The site on this target, subunit IIB of a PTS sugar transporter from Oscillospiraceae, mixes two kinds of chemistry. A helix presents greasy leucines right beside lysine and arginine side chains, and a neighbouring loop offers a methionine among polar groups. A binder has to cover the nonpolar surface without stranding the charges next to it.

The target sequence: MDITSKKFNILACCAAGNGCCQLVSLKVKRVFTKLGLKCNVEANTVSVGKAIGQKYDVVYCSVSLEPQFADAKRKGAHVIPLKNIMSEAEIEEKTRAYLDELSKA

The starting nanobody (VHH): QVQLVESGGGLVQAGGSLRLSCAASGRTFSAYGFAWFRQAPGKEREFVAAVDRLDITVYADSVKGRFTISRDNAKNTVFLQMNSLKPEDTAVYYCAAWEDPDDYESDEIELYWGQGTQVTVSS

Predicted complex (target, then binder):
Amino acid sequence: MDITSKKFNILACCAAGNGCCQLVSLKVKRVFTKLGLKCNVEANTVSVGKAIGQKYDVVYCSVSLEPQFADAKRKGAHVIPLKNIMSEAEIEEKTRAYLDELSKA
Amino acid sequence: QVQLVESGGGLVQAGGSLRLSCAASGRTFSAYGFAWFRQAPGKEREFVAAVDRLDITVYADSVKGRFTISRDNAKNTVFLQMNSLKPEDTAVYYCAAWEDPDDYESDEIELYWGQGTQVTVSS
């Protein structure tokens, strides 16, 4: 798949309130921008995200919250769990792995 | 160690515009990311907008298309242009800053806060 023309719809979820989620979304947007990719990043709570995650190309969340996305995954959500949600290096590494798999499909 | 001073708040009619400024002092303005938060009476402080040191921006859904965050590294100043103001935008607006290194190795971010500036939007 040619991913260079795609605009990714991304959801960032964390347990904390709006402020923490928005800083995570900034880091994700920074990674996609570094990779030369277009995206729209939204942030929400886990309680909302677990219900709507399948509507996005990819969902980022902490590893501790990943089990709450089980239903969303069954509905087709692609979830990238993060050990450290503020680690740009981890976000980039796992994003590159996701994009590599996507480009082979 | 960054010190933040907000200005530009005031009273404005619904539909009007206001521009907030956040003057940053201390070392290395260009190495920081900046955000605006707001807090209405009886509500939790909420995120409004952020810009990192690479000029990547994010906005709360409630302000997208109406508010614009920007930074001027030459003037050590962050701005929030607020257009199409609504009564629900009434709040104390806070400038915040965080150290934004190339290699981010911790999940804890310390925010440095300004004193806040009042914005009141009348019907």

Both chains are numbered sequentially, with no antibody scheme applied. All structures and binding outcomes here were estimated by computation, and none was measured. Every swap was made in the binder, on the best design up to that point, called the working design.

## Trial 1

The run began with p.Tyr104Arg and p.Ser106Asp in CDR3. Tyr104 lay against the target's Lys27 and Met86, while Ser106 grazed its Asn84 and Met86. Predicted binding was essentially unchanged, and neither swap was kept. Arg104 retained Met86 but lost Lys27, Asp106 stayed peripheral, and the binder's Ile56 picked up target Leu26. Arginine's long aliphatic stem may have partly stood in for the ring.

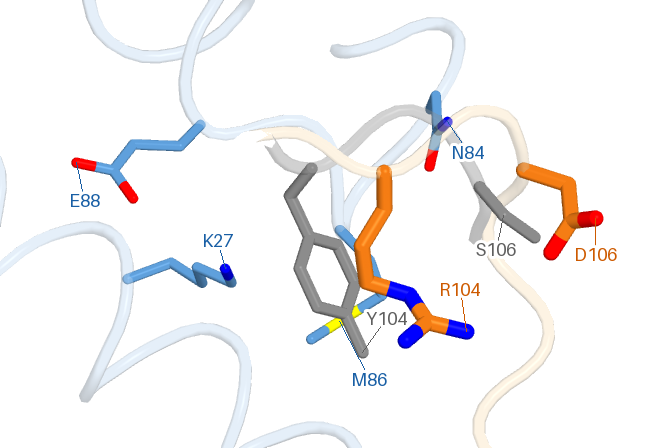
The p.Tyr104Arg and p.Ser106Asp swaps near target Lys27, Asn84, Met86 and Glu88, with old side chains gray, new ones orange and target residues blue. The close-ups each come from a single predicted structure, whose polar contacts are dashed; some don't hold up in repeat predictions, and the text doesn't count them.

## Trial 2

The swap p.Pro101Leu replaced a CDR3 proline that only brushed the target's Arg30. The variant was predicted to bind more tightly and became the working design. The Leu101 backbone hydrogen-bonded to target Lys27, and the binder's Asp102 made a main-chain hydrogen bond with target Glu88, although Asp100 gave up its salt bridge to Lys27. Since the leucine side chain made no contact, removing proline's constraint probably let the loop settle better.

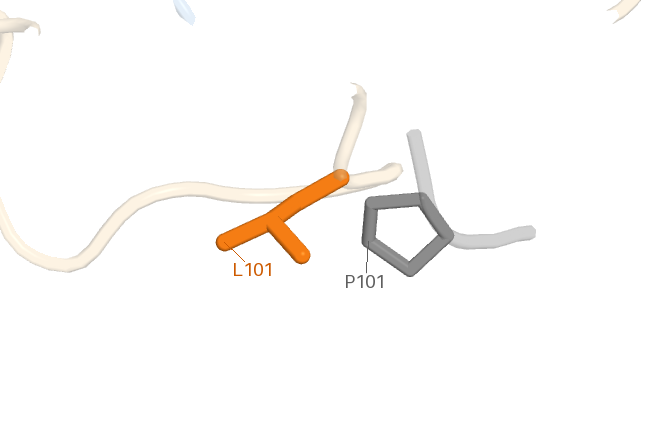
The p.Pro101Leu swap, with no target residue near enough to draw.

## Trial 3

Next door, p.Asp100Pro removed a carboxylate that was still paired with the target's Arg30. This sharply reduced predicted affinity and was discarded. No reliable bound arrangement emerged. The lost salt bridge is the likeliest cause, though proline could also have distorted the loop.

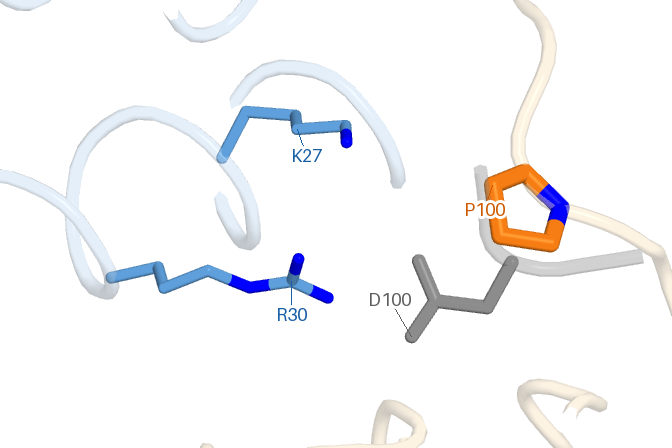
The p.Asp100Pro swap overlaid on the earlier pose, with target Lys27 and Arg30.

## Trial 4

With p.Asp103Glu, a CDR3 acid grew by one methylene. Asp103 rested on the target's Ser87 and hydrogen-bonded to it and to the backbone of Glu88 and Ala89. There was no net effect on modelled binding, so aspartate stayed. Glu103 reproduced those contacts, though the binder's Tyr104 lost a backbone hydrogen bond to target Asn84. Either acid could apparently cap the exposed amides at the start of this target helix.

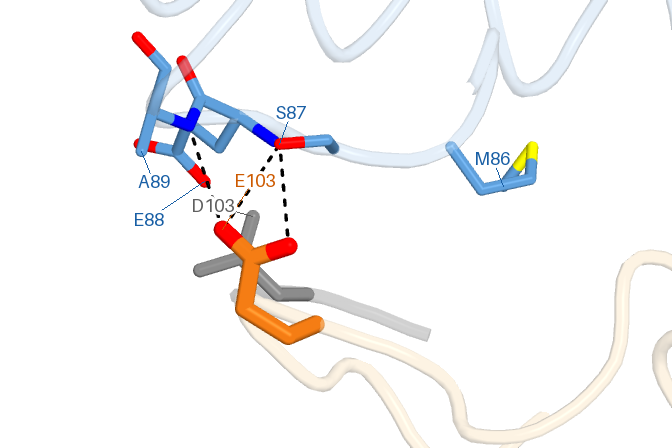
The p.Asp103Glu swap beside target Met86, Ser87, Glu88 and Ala89.

## Trial 5

The swap p.Leu101Tyr put a ring where leucine reached the target's Lys27 through its backbone alone. It seemed to leave predicted affinity where it was, and leucine remained. Tyr101 made the same hydrogen bond and nothing more, suggesting that this side chain faced away from the target.

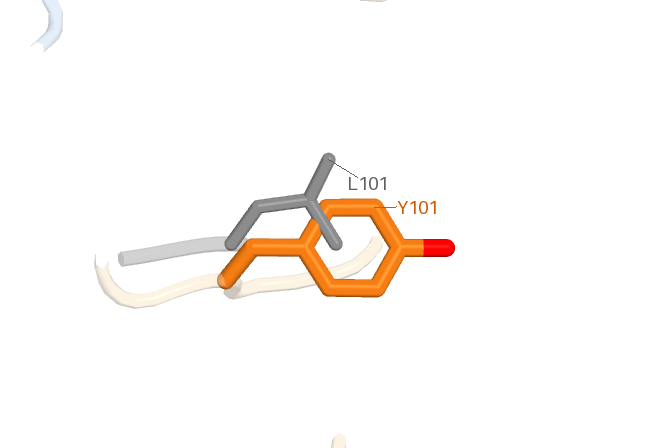
The p.Leu101Tyr swap, with no target residue in drawing range.

## Trial 6

In CDR2, p.Asp52Trp replaced an aspartate that lay against the target's Leu26 and formed a salt bridge with its Arg30. Computed binding weakened greatly, and the swap was dropped. The complex could not be modelled with confidence. An indole cannot balance arginine's charge and was probably too bulky for this spot.

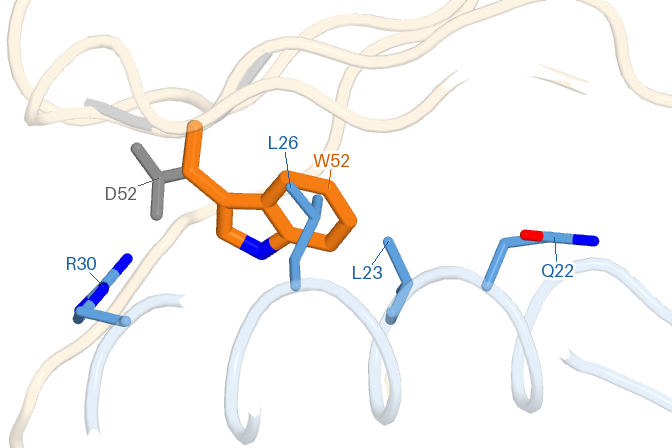
The p.Asp52Trp swap overlaid on the earlier pose, with target Gln22, Leu23, Leu26 and Arg30.

## Trial 7

Two CDR3 acids changed in p.Asp100Val and p.Asp107Ser. Asp100 paired with the target's Arg30, and Asp107 by then leaned on its Ile85. The variant was predicted to be far looser and was set aside. It had no trustworthy pose. Losing the Arg30 salt bridge would fit trial 3, but the serine's share could not be separated.

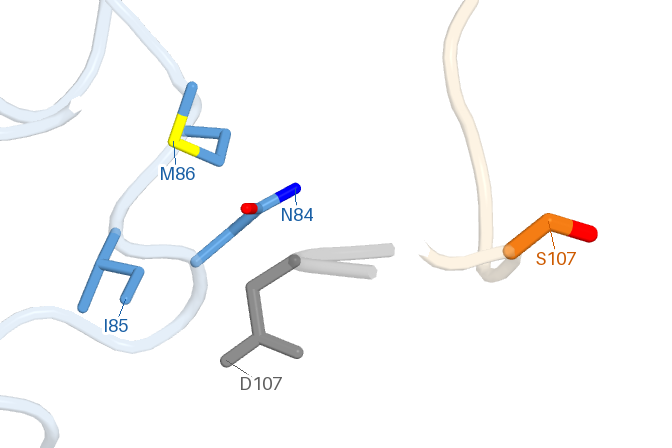
The p.Asp107Ser swap overlaid on the earlier pose, with target Asn84, Ile85 and Met86.

## Trial 8

The swap p.Glu99Leu altered a CDR3 residue with no persistent target contact. It was neutral for predicted affinity and was not retained. Leu99 found no partner either, and a nonpolar group presumably gains little without a surface to bury against.

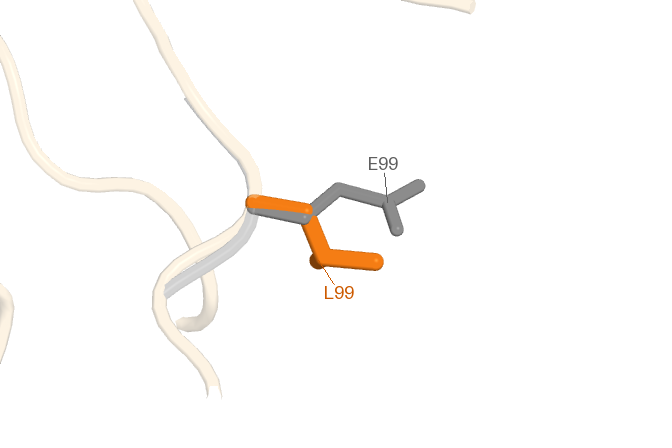
The p.Glu99Leu swap, with no target residue close enough to show.

## Trial 9

This trial combined p.Arg53Lys in CDR2 with p.Ile109Leu in CDR3. Arg53 sat near the like charge of the target's Arg30, and Ile109 covered its Leu23 and Met86. Modelled binding was impaired, so both were rejected. Lys53 only skimmed Arg30. Leu109 kept Leu23 but traded Met86 for Gly19, while the binder's Asp107 moved against Met86. Both swaps preserved chemical class, so shape probably mattered, at one position or both.

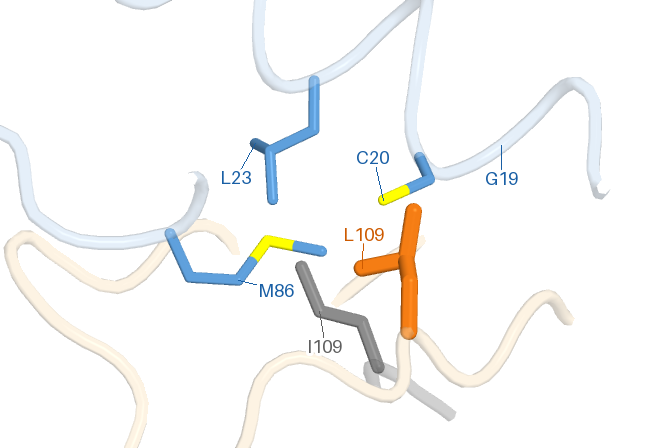
The p.Ile109Leu swap among target Gly19, Cys20, Leu23 and Met86.

## Trial 10

The swap p.Leu101Phe revisited the residue whose backbone bonded to the target's Lys27. Predicted affinity appeared to hold steady, and leucine again stayed. Phe101 kept that bond. With leucine, tyrosine and phenylalanine all equivalent, the gain in trial 2 looked more like the effect of losing proline.

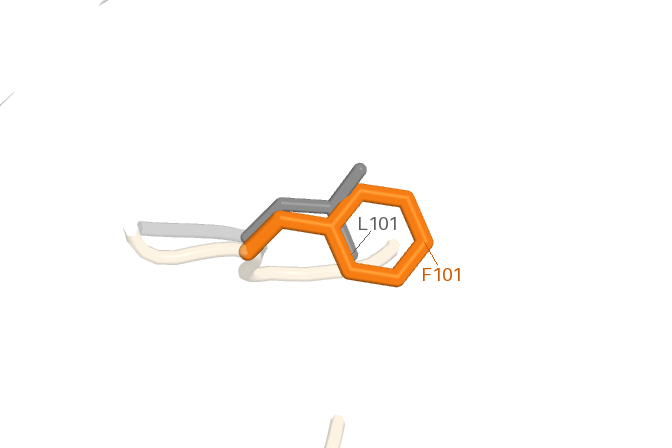
The p.Leu101Phe swap, with no target residue near enough to appear.

## Trial 11

Here p.Ile56Met accompanied p.Tyr104Val. In CDR2, Ile56 lay across the target's Leu26, Lys29 and Thr33, while Tyr104 touched its Met86 and made a backbone hydrogen bond to Asn84. Computed binding weakened, and the pair was dropped. Met56 kept Thr33 and reached Arg30 but left Leu26 and Lys29, the latter now touched by the binder's Val58. Val104 preserved both of tyrosine's contacts. Poorer coverage of the helix or a smaller surface against Met86 could each explain the loss.

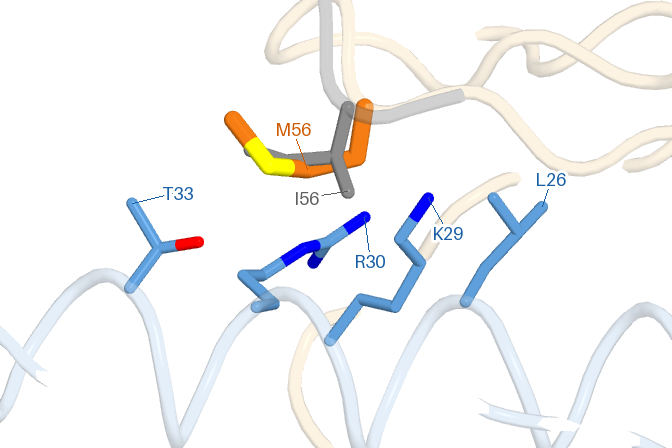
The p.Ile56Met swap with target Leu26, Lys29, Arg30 and Thr33.

## Trial 12

Two CDR2 swaps followed, p.Arg53Ser and p.Thr57Ile. Arg53 neighboured the target's Arg30, and the Thr57 backbone hydrogen-bonded to its Lys29. The variant was expected to bind more loosely and went no further. Ser53 had no lasting contact, while Ile57 kept the backbone bond. Removing an apparent charge repulsion had therefore brought no overall benefit, at least in this pairing.

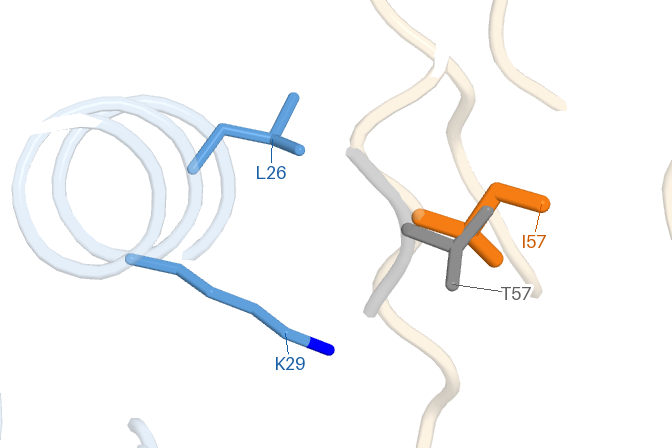
The p.Thr57Ile swap beside target Leu26 and Lys29.

## Trial 13

On its own, p.Arg53Gln put a neutral amide in place of the positive charge near the target's Arg30. It reduced predicted affinity severely and was rejected. No dependable complex was obtained. Arg53 may have helped organize the binder's own acidic loops, but its target contacts did not explain the result, or why glutamine fared worse than the variants carrying lysine or serine.

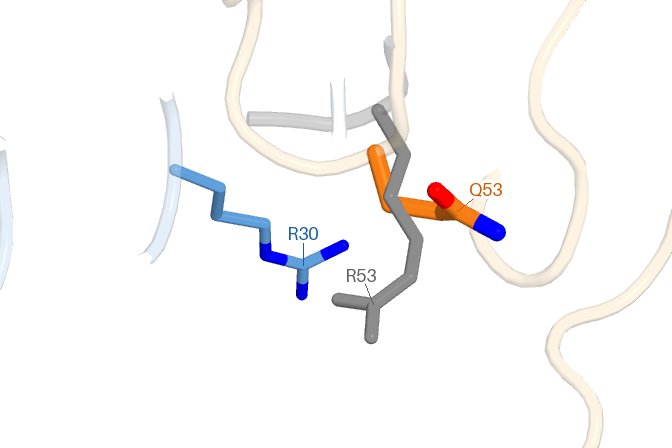
The p.Arg53Gln swap next to target Arg30.

## Trial 14

The swaps p.Val58Ile and p.Asp100Gly changed a CDR2 valine resting on the target's Ser25 and Leu26, and the aspartate paired with its Arg30. A large impairment of modelled binding followed, and neither was kept. The binder could not be placed with any certainty. Loss of the carboxylate was again the natural suspect, which left the isoleucine's effect unknown.

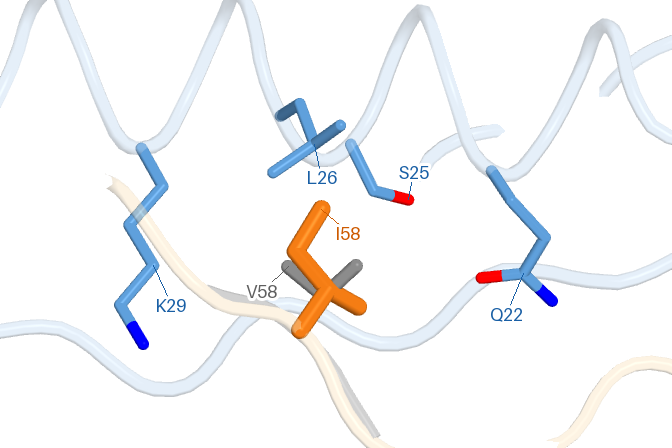
The p.Val58Ile swap overlaid on the earlier pose, with target Gln22, Ser25, Leu26 and Lys29.

## Trial 15

Late in CDR3, p.Glu108Tyr came with p.Ile109Pro. Glu108 had no consistent target contact, and Ile109 covered the target's Leu23 and Met86. Predicted affinity came out higher, and this became the working design. Tyr108 lay against target Cys20, while Pro109 kept both of isoleucine's partners. Elsewhere, the binder's Ala50 met target Leu26 and Asp52 nestled against Arg30, though Asp102 lost a salt bridge to that arginine. The ring may have buried fresh surface and the proline may have stiffened the loop, but neither was tested alone.

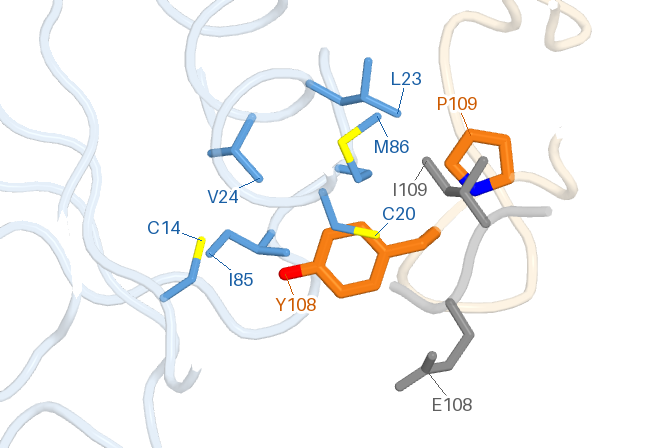
The p.Glu108Tyr and p.Ile109Pro swaps with target Cys14, Cys20, Leu23, Val24, Ile85 and Met86.

## Trial 16

The swap p.Arg53Phe placed an aromatic ring where arginine had approached the target's Arg30. Computed binding was weaker, so arginine stayed. Phe53 did lie against Arg30, but the binder's Ala50 lost target Leu26, Asp102 lost its main-chain bond to Glu88, and Asp103 exchanged its hydrogen bond to Ser87 for one to Asn84. The local contact seemed to come at the cost of the wider fit.

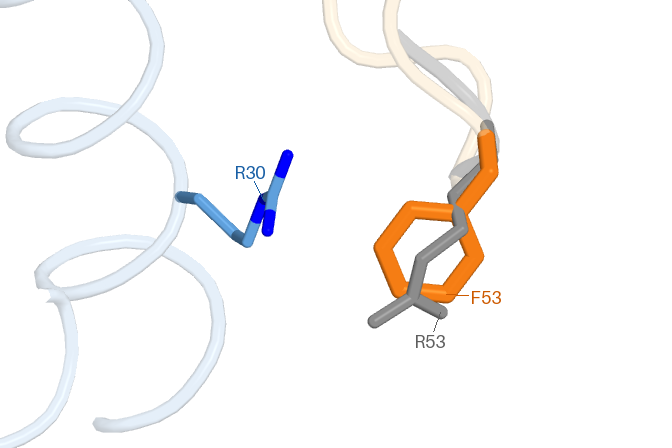
The p.Arg53Phe swap beside target Arg30.

## Trial 17

With p.Asp52Met, a flexible nonpolar chain replaced the aspartate that touched the target's Leu26 and both touched and charge-paired with its Arg30. The variant was predicted to be much looser and was discarded. No credible pose was found. Like tryptophan, methionine is larger and uncharged, suggesting a need for aspartate's charge, its compactness or both.

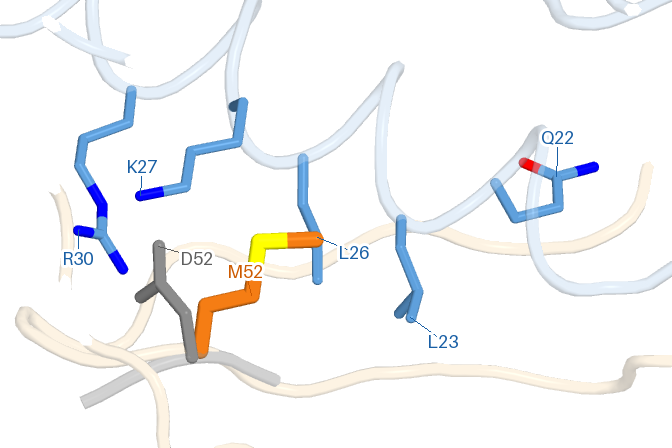
The p.Asp52Met swap overlaid on the earlier pose, with target Gln22, Leu23, Leu26, Lys27 and Arg30.

## Trial 18

This trial paired p.Asp100Asn with p.Tyr104His. Asp100 held its salt bridge to the target's Arg30, and Tyr104 contacted its Met86 and Asn84. The combination cut predicted affinity drastically and was not adopted. The bound geometry became uncertain. Asparagine nearly matches aspartate in shape, pointing to charge as the requirement, although histidine may have contributed.

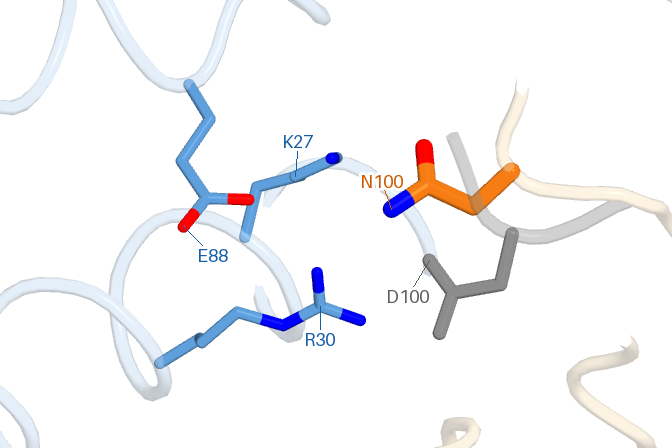
The p.Asp100Asn swap overlaid on the earlier pose, with target Lys27, Arg30 and Glu88.

## Trial 19

The swap p.Thr57Gln altered the CDR2 residue whose backbone bonded to the target's Lys29. Modelled binding showed no net change, and threonine remained. Gln57 kept the bond, as isoleucine had, so this contact seemed indifferent to the side chain.

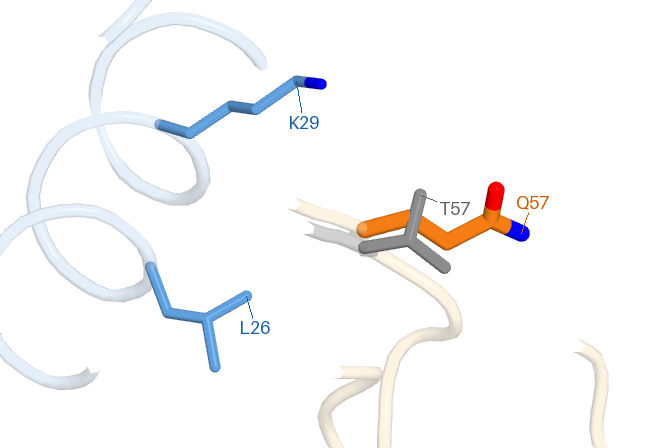
The p.Thr57Gln swap near target Leu26 and Lys29.

## What the predictions favor

The best design was that of trial 15, carrying p.Pro101Leu, p.Glu108Tyr and p.Ile109Pro. It had a confidently modelled interface and was predicted to bind far better than the starting nanobody.

Its sequence: QVQLVESGGGLVQAGGSLRLSCAASGRTFSAYGFAWFRQAPGKEREFVAAVDRLDITVYADSVKGRFTISRDNAKNTVFLQMNSLKPEDTAVYYCAAWEDLDDYESDYPELYWGQGTQVTVSS

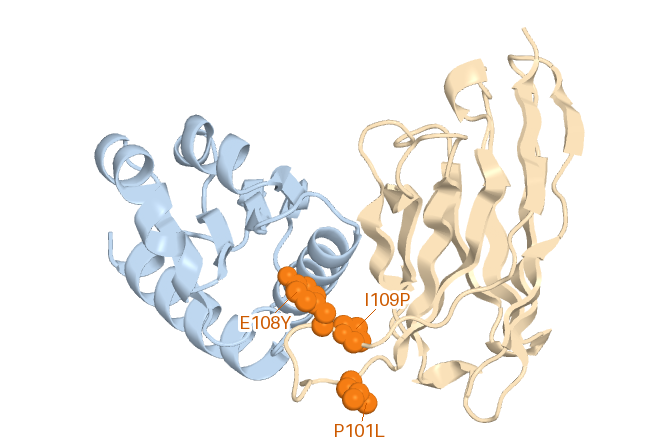
The final complex, with the target pale blue, the binder pale orange and the side chains that differ from the start as orange spheres.

Above all, the predictions favored aspartates at binder positions 52 and 100, both paired with the target's Arg30. Every variant lacking either fared far worse. They also favored Arg53, despite its like charge, over every variant that replaced it.

Around those charges, the favored design covered the target helix with nonpolar side chains: Ala50, Ile56, Val58 and Trp98 on target Leu26, Trp98 and Pro109 on Leu23, and Tyr108 on Cys20. Framework Phe37 and Phe47, never varied, met target Gly19 and Gln22. At the target's neighbouring loop, the binder's Tyr104 and Pro109 covered Met86, and either acid at 103 engaged Ser87. Binder positions 57 and 101 worked through their backbones and accepted different side chains, though 101 did better without proline.

The predictions argued against neutralizing the two aspartates, against removing Arg53 merely because it looked repulsive, and against expecting a gain from hydrophobic side chains at positions such as 99 that did not reach the target.